# A nanobody against a Brevundimonas HPt domain

The target was an HPt domain-containing protein from Brevundimonas: MKPDPLAPLRTKFRERTIDDAQRLRDAAAAGDRGRPDAERIVHGLAGSAGMFGFEDLGDAAGALDRRFAERNPPSREEILALAARIERALGRHS

The starting nanobody, numbered sequentially along its chain, was: QVQLVESGGGLVQAGGSLRLSCGASGTTSDINLEGWYRQASGKQRELVASILTSGSTRYADSVKGRFTISRDNAKNTVYLQMNSLKPEDTAVYYCKALRLRDDQWQSYWGQGTQVTVSS

Structure prediction before any mutation:
């Protein structure tokens, strides 16, 4: 098999994004204190997920990212839904 | 620190061609060129073409068959060949890259290059 120089980058994306699911859950539980963390995570995912082949995830994050930009932040339930979407897309063996 | 520099834009007649180039300058060992977006006056920025980390390419439906994206990793440069140009392709074209810094994915954008297609 030929070496794939971008495989480590894909691995970093998966590991980071799985951690982000838990961080989103923590941010949702923290209410207003967690909003800045949620916003950073959503923004990064909206910008990155498509390049790694997770277009649906990127679109979902992008919709919430626009909510933050419009000063209409997502609800706790919407943040938790994104966390669940990450977990479905990347799971234990993503 | 990192600058993305687009070139190759300009004025062209409908049916013509242009080739855009985007290179990263500065400390670039961890910069990952994604591809091209465009923004027409008064509209939202939209994806035109991208190269995924897998090597697969993606295109907006409006440019499929006319535009071709490619990447030269040795030169850290991404190209967009635009053929059969139409007036609706008129826009500012932006290059995008990604970097992982401080445990966050960060997007980088070039300053943009104007493409104007006259009928």
């Amino acid at each position: 098999m030929k070496p794939d120089p971008l495989a480590p980058l894909r691995t970093k994306f998966r590991e980071r994004t799985i951690d982000d699911a838990q961080r989103l859950r923590d941010a949702a539980a923290a209410g207003d204190r967690g909003r800045p963390d949620a916003e950073r995570i959503v923004h990064g995912l909206a910008g990155s997920a498509g390049m790694f082949g997770f277009e649906d995830l990127g679109d979902a994050a992008g919709a919430l990212d626009r909510r933050f930009a419009e000063r209409n932040p997502p609800s706790r339930e919407e943040i938790l839904a994104l966390a669940a979407r990450i977990e479905r897309a990347l799971g234990r063996h993503s | 620190q990192v600058q993305l520099v687009e070139s190759g834009g300009g004025l062209v007649q409908a049916g013509g061609s242009l080739r855009l180039s985007c290179g990263a300058s500065g400390t670039t060992s961890d910069i990952n060129l994604e591809g091209w977006y465009r923004q027409a006056s008064g509209k939202q920025r939209e994806l035109v073409a991208s190269i995924l980390t897998s090597g697969s390419t993606r295109y907006a439906d409006s440019v499929k068959g006319r535009f071709t994206i490619s990447r030269d990793n040795a030169k850290n440069t991404v190209y967009l060949q635009m053929n059969s140009l139409k007036p609706e392709d008129t826009a500012v074209y932006y290059c995008k890259a990604l970097r992982l810094r401080d445990d966050q994915w960060q997007s980088y954008w070039g300053q943009g290059t104007q493409v104007t297609v006259s009928s």

All structures and changes in binding described here were predicted by computation, not measured.

## CDR2 and CDR1

With R58Y, in the binder's CDR2, predicted affinity fell. R58 had lain against the target's E55 and formed a salt bridge with it, which neutral tyrosine cannot do. The mutant could not be placed reliably, so the lost charge pair was only a plausible cause.

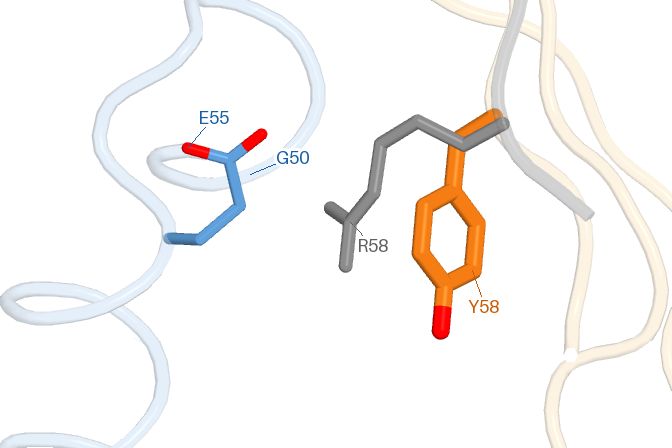
R58Y beside target G50 and E55, with the old side chain gray, the new one orange and target residues blue. Only one of the repeated predictions is pictured each time, with dashes for its possible hydrogen bonds; a bond that most other predictions lack is treated as absent in the text.

The CDR1 mutant L33F ranked far worse than the starting design. Leucine had only grazed the target's M51, and phenylalanine gave no dependable model of the complex. The contacts left so large a drop unexplained.

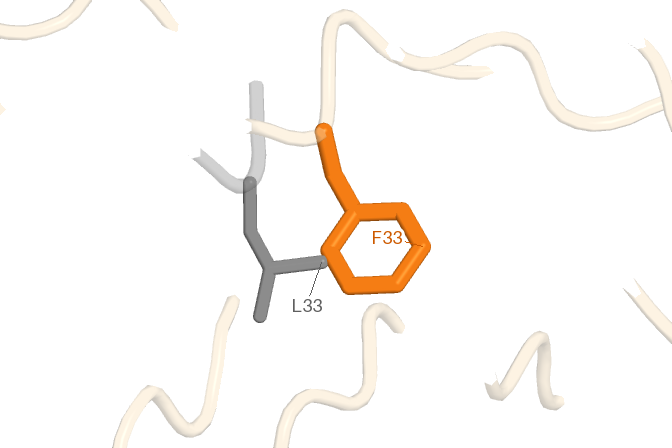
L33F, with no target residue near enough to draw.

## CDR3 against the target helices

Q104Y, in CDR3, raised predicted affinity and became the best design so far. Glutamine had rested on the target's R40. Tyrosine packed against R23, R40 and I41 and hydrogen-bonded to R23 and D37, although binder D103 lost a backbone hydrogen bond to target R16. A ring tipped with a hydroxyl seemed well suited to this mixture of greasy and charged surface.

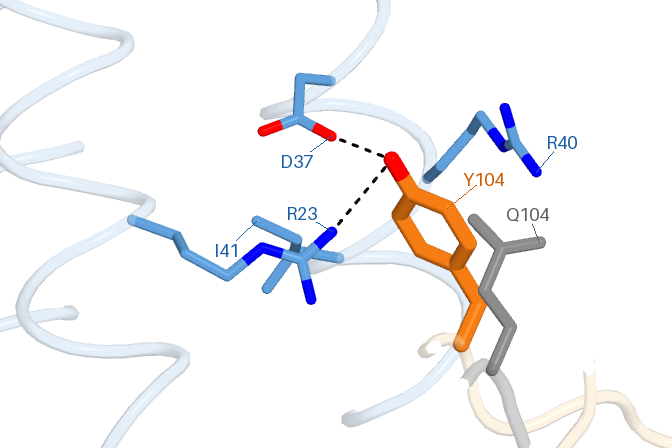
Q104Y with target R23, D37, R40 and I41.

Next door, W105Y was expected to be a much weaker binder. Tryptophan had spread across the target's L9, F13, G44, S48 and F52, a largely hydrophobic patch where small residues leave room for a broad ring. Tyrosine probably filled it less well, though its placement was uncertain.

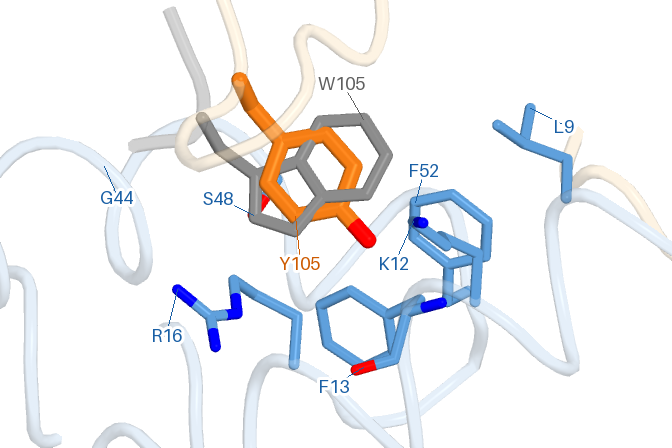
W105Y with target L9, K12, F13, R16, G44, S48 and F52.

S56A+L100F was superior by the score, and both changes were carried forward. Position 56, in CDR2, had no lasting target contact as either serine or alanine. In CDR3, L100 had touched target K12, while phenylalanine lay against both K12 and R16, whose long side chains can support an aromatic face. Binder Y104 stopped packing on R23. This mutant alone could not apportion the credit.

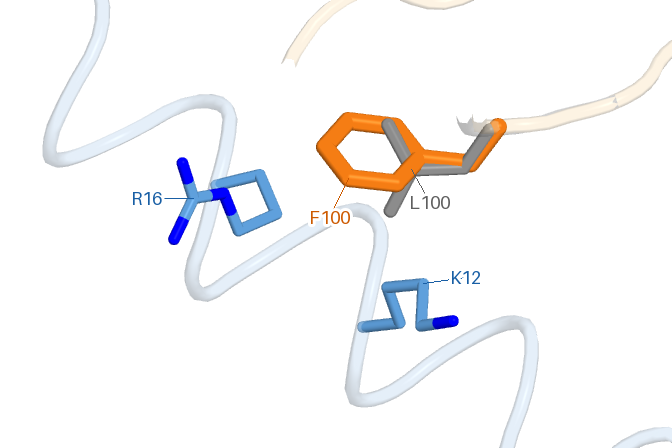
L100F with target K12 and R16.

Tried again on this new background, W105Y once more ranked far worse. No trustworthy arrangement emerged to replace tryptophan's contacts, suggesting that the aromatic residues at 100 and 104 could not make up for it.

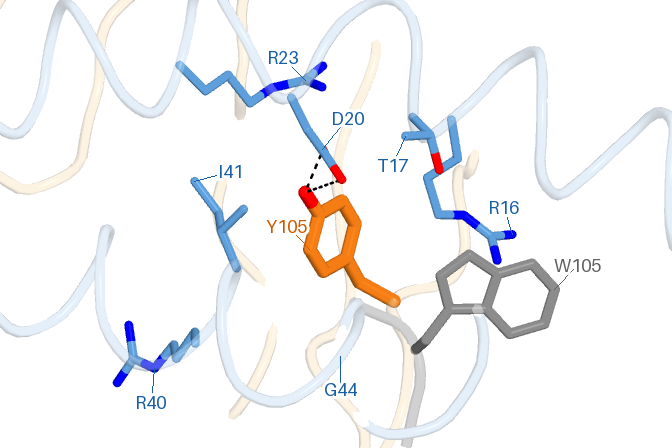
W105Y with target R16, T17, D20, R23, R40, I41 and G44.

Predicted affinity was lower for D103F. In the best design so far, this CDR3 aspartate formed a salt bridge with target R16 and a backbone hydrogen bond to R23. Phenylalanine kept only the backbone bond, which pointed to the value of a negative charge here.

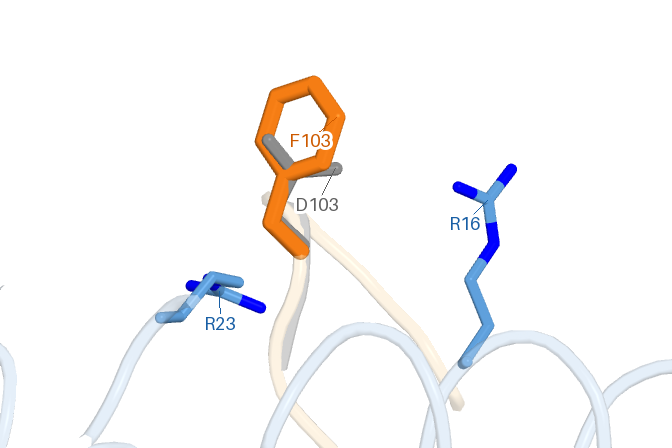
D103F with target R16 and R23.

W105G sent predicted affinity sharply down. Glycine offered no side chain to cover the patch around target F13 and F52, and the binder's position became uncertain. Like the tyrosine mutants, it suggested a need for the full indole ring.

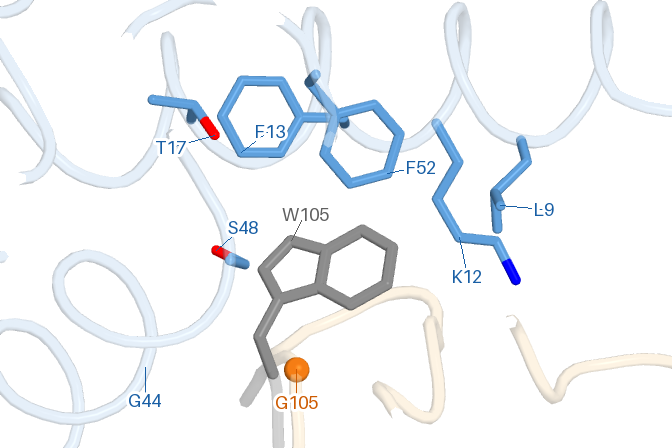
W105G with target L9, K12, F13, T17, G44, S48 and F52.

D103W was far inferior by the score. Tryptophan retained the backbone bond to target R23 and packed against R16, but the salt bridge was gone. Neither aromatic replacement appeared to compensate for the charge, although the contacts did not show why tryptophan cost more.

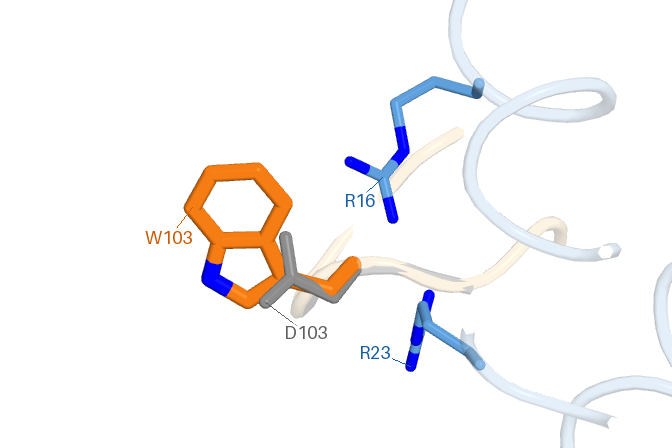
D103W with target R16 and R23.

## The surface around target M51

The CDR2 change T53S lowered predicted affinity. Threonine had packed on target L6, R10, M51 and F52, with backbone hydrogen bonds to R10 and M51. Serine kept those bonds and added another to the M51 backbone, yet no longer packed on L6 or M51. Threonine's methyl group was apparently worth more than the added polar contact.

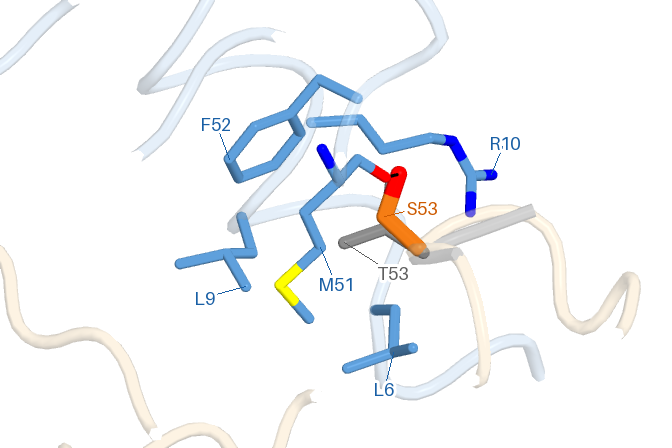
T53S with target L6, L9, R10, M51 and F52.

L33M was expected to bind much more weakly. Where leucine had skimmed target M51, methionine reached L6, L9 and M51, but the whole binder moved. Its L52 and R58 gained contact with L6, while E34 and L52 left M51 and T53 lost its backbone bond to R10. Binder R58 also approached target R10, bringing positive charges together. These costs may have outweighed the new packing.

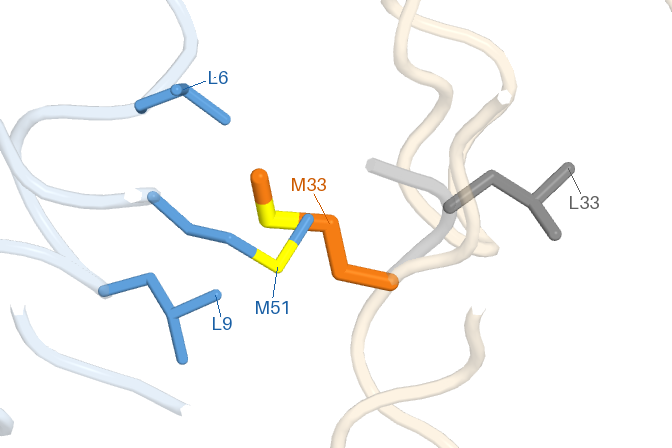
L33M with target L6, L9 and M51.

## CDR3 beside the charged residues

F100L+Y104F ranked worse than the best design so far. Leucine at 100 still touched target K12 and R16. Phenylalanine at 104 packed on R23 and R40, but lacked tyrosine's hydrogen bond to D37 and its contact with I41. Either change could have contributed.

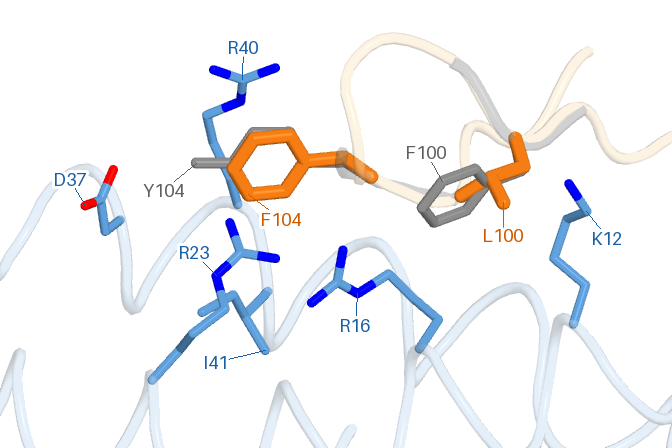
F100L+Y104F with target K12, R16, R23, D37, R40 and I41.

With F100L alone, predicted affinity fell steeply. This supported a role for phenylalanine in the earlier gain from S56A+L100F, though leucine touched the same target K12 and R16, so the contacts did not account for the drop. Because F100L+Y104F had fallen less, its loss could not be blamed on the missing hydroxyl at 104.

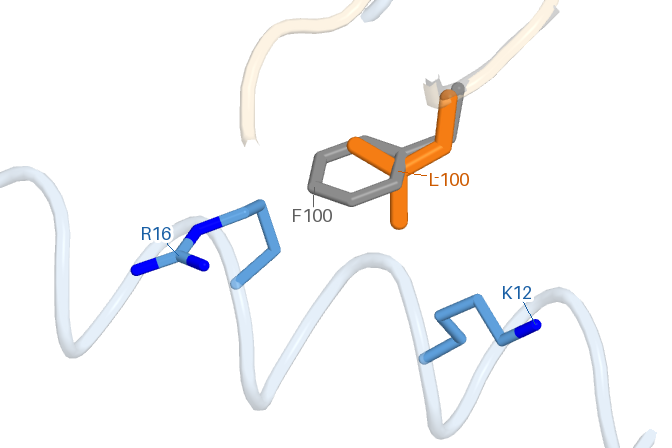
F100L with target K12 and R16.

## CDR1 and CDR2 near target L9

N32V+T53S was far inferior by the score. Valine in CDR1 touched target L9 as asparagine had, but serine held none of threonine's contacts. The binder shifted, bringing its L33 onto target L9, M51 and F52, while its E34 and L52 left M51 and R58 lost the salt bridge to E55. T53S had already been unfavorable alone, and valine's own effect was not isolated.

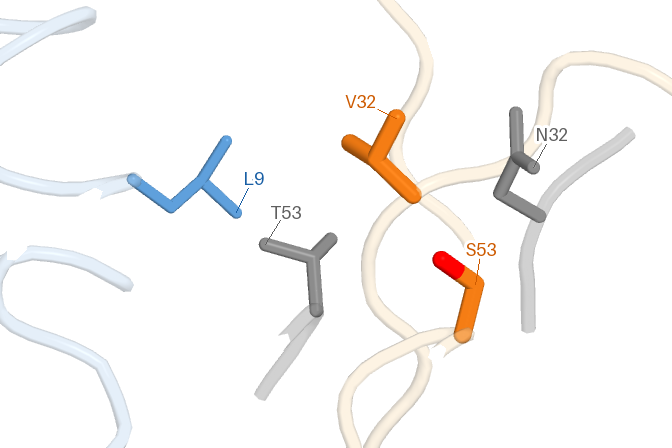
N32V+T53S with target L9.

## CDR3 from target R16 to F52

Predicted affinity was much lower with F100W. Tryptophan touched target K12 and R16, as phenylalanine had, but its neighbors suffered: binder D103 lost its backbone bond to R23, and Y104 lost its hydrogen bond to D37 and its packing on I41. The larger ring seemed to disturb the rest of the loop.

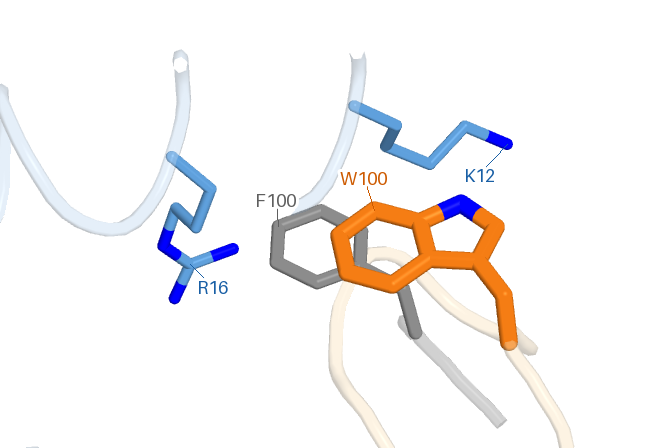
F100W with target K12 and R16.

L98I, also in CDR3, ranked better and became the best design so far. Isoleucine preserved leucine's contacts with target S48 and M51 and additionally reached F52. As the two residues are isomers, the gain probably reflected a better-fitting branched shape.

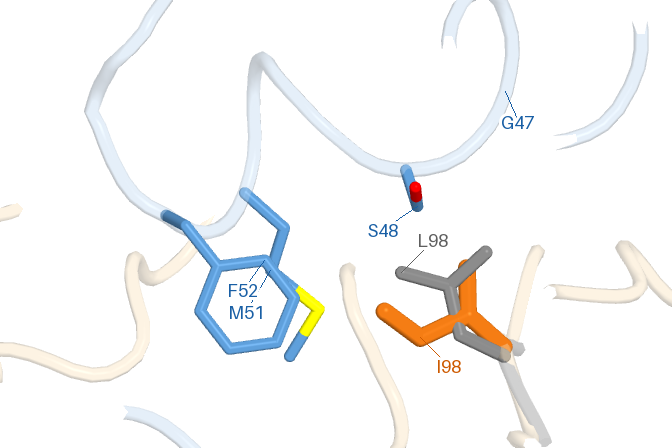
L98I with target G47, S48, M51 and F52.

## CDR1 beside target F52

Added to that design, N32I raised predicted affinity and was kept. Asparagine had touched target L9, whereas isoleucine packed on K12 and F52. The binder shifted, setting its L33 against L9, M51 and F52, while its E34 and L52 left M51 and T53 left L6. Greater hydrophobic coverage of F52 may have helped. N32V+T53S had moved L33 similarly and ranked far worse, so that movement alone did not explain the gain.

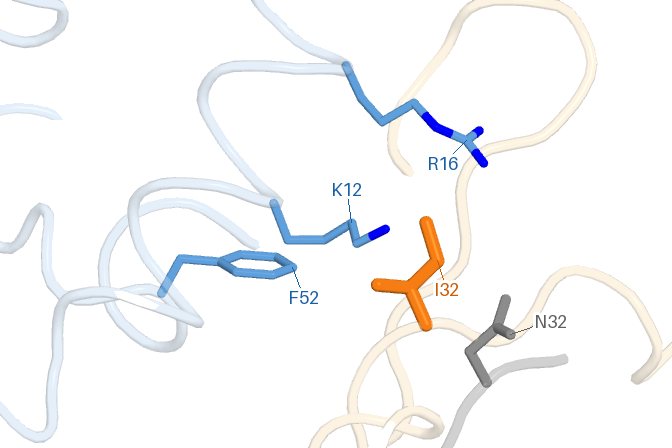
N32I with target K12, R16 and F52.

## The whole interface

The best design overall carried N32I+S56A+L98I+L100F+Q104Y. It was expected to be a far stronger binder than the starting nanobody, and its interface was modelled with confidence.

Its sequence was: QVQLVESGGGLVQAGGSLRLSCGASGTTSDIILEGWYRQASGKQRELVASILTSGATRYADSVKGRFTISRDNAKNTVYLQMNSLKPEDTAVYYCKAIRFRDDYWQSYWGQGTQVTVSS

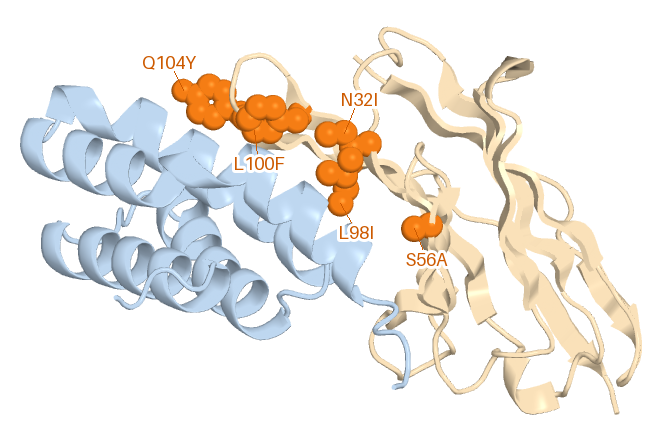
The final complex, with the target pale blue, the binder pale orange and the side chains that differ from the start as orange spheres.

The predictions favored hydrophobic cover over the target's L9, F13, M51 and F52. Tryptophan at binder position 105 appeared central, ultimately packing on F13, R16, G44, S48 and F52 and hydrogen-bonding to T17. Branched aliphatic residues, I32, L33 and I98, converged on F52, while framework Y37 and L47 lay against M51.

Along the target's charged surface, the favored binder residues were phenylalanine at 100 against R16, tyrosine at 104 reaching D37, R40 and I41, and arginine at 58 paired with E55. Aspartate at 103 and threonine at 53 also outranked their replacements, although the final model retained only the backbone bond of D103 to R23 and showed no steady contact for T53.

The predictions argued against shrinking W105, putting aromatics at 58 or 103, placing leucine or tryptophan at 100, and replacing L33 with phenylalanine or methionine. Extra bulk or new local contacts were not enough when the binder gave up a charge pair or disturbed neighboring interactions.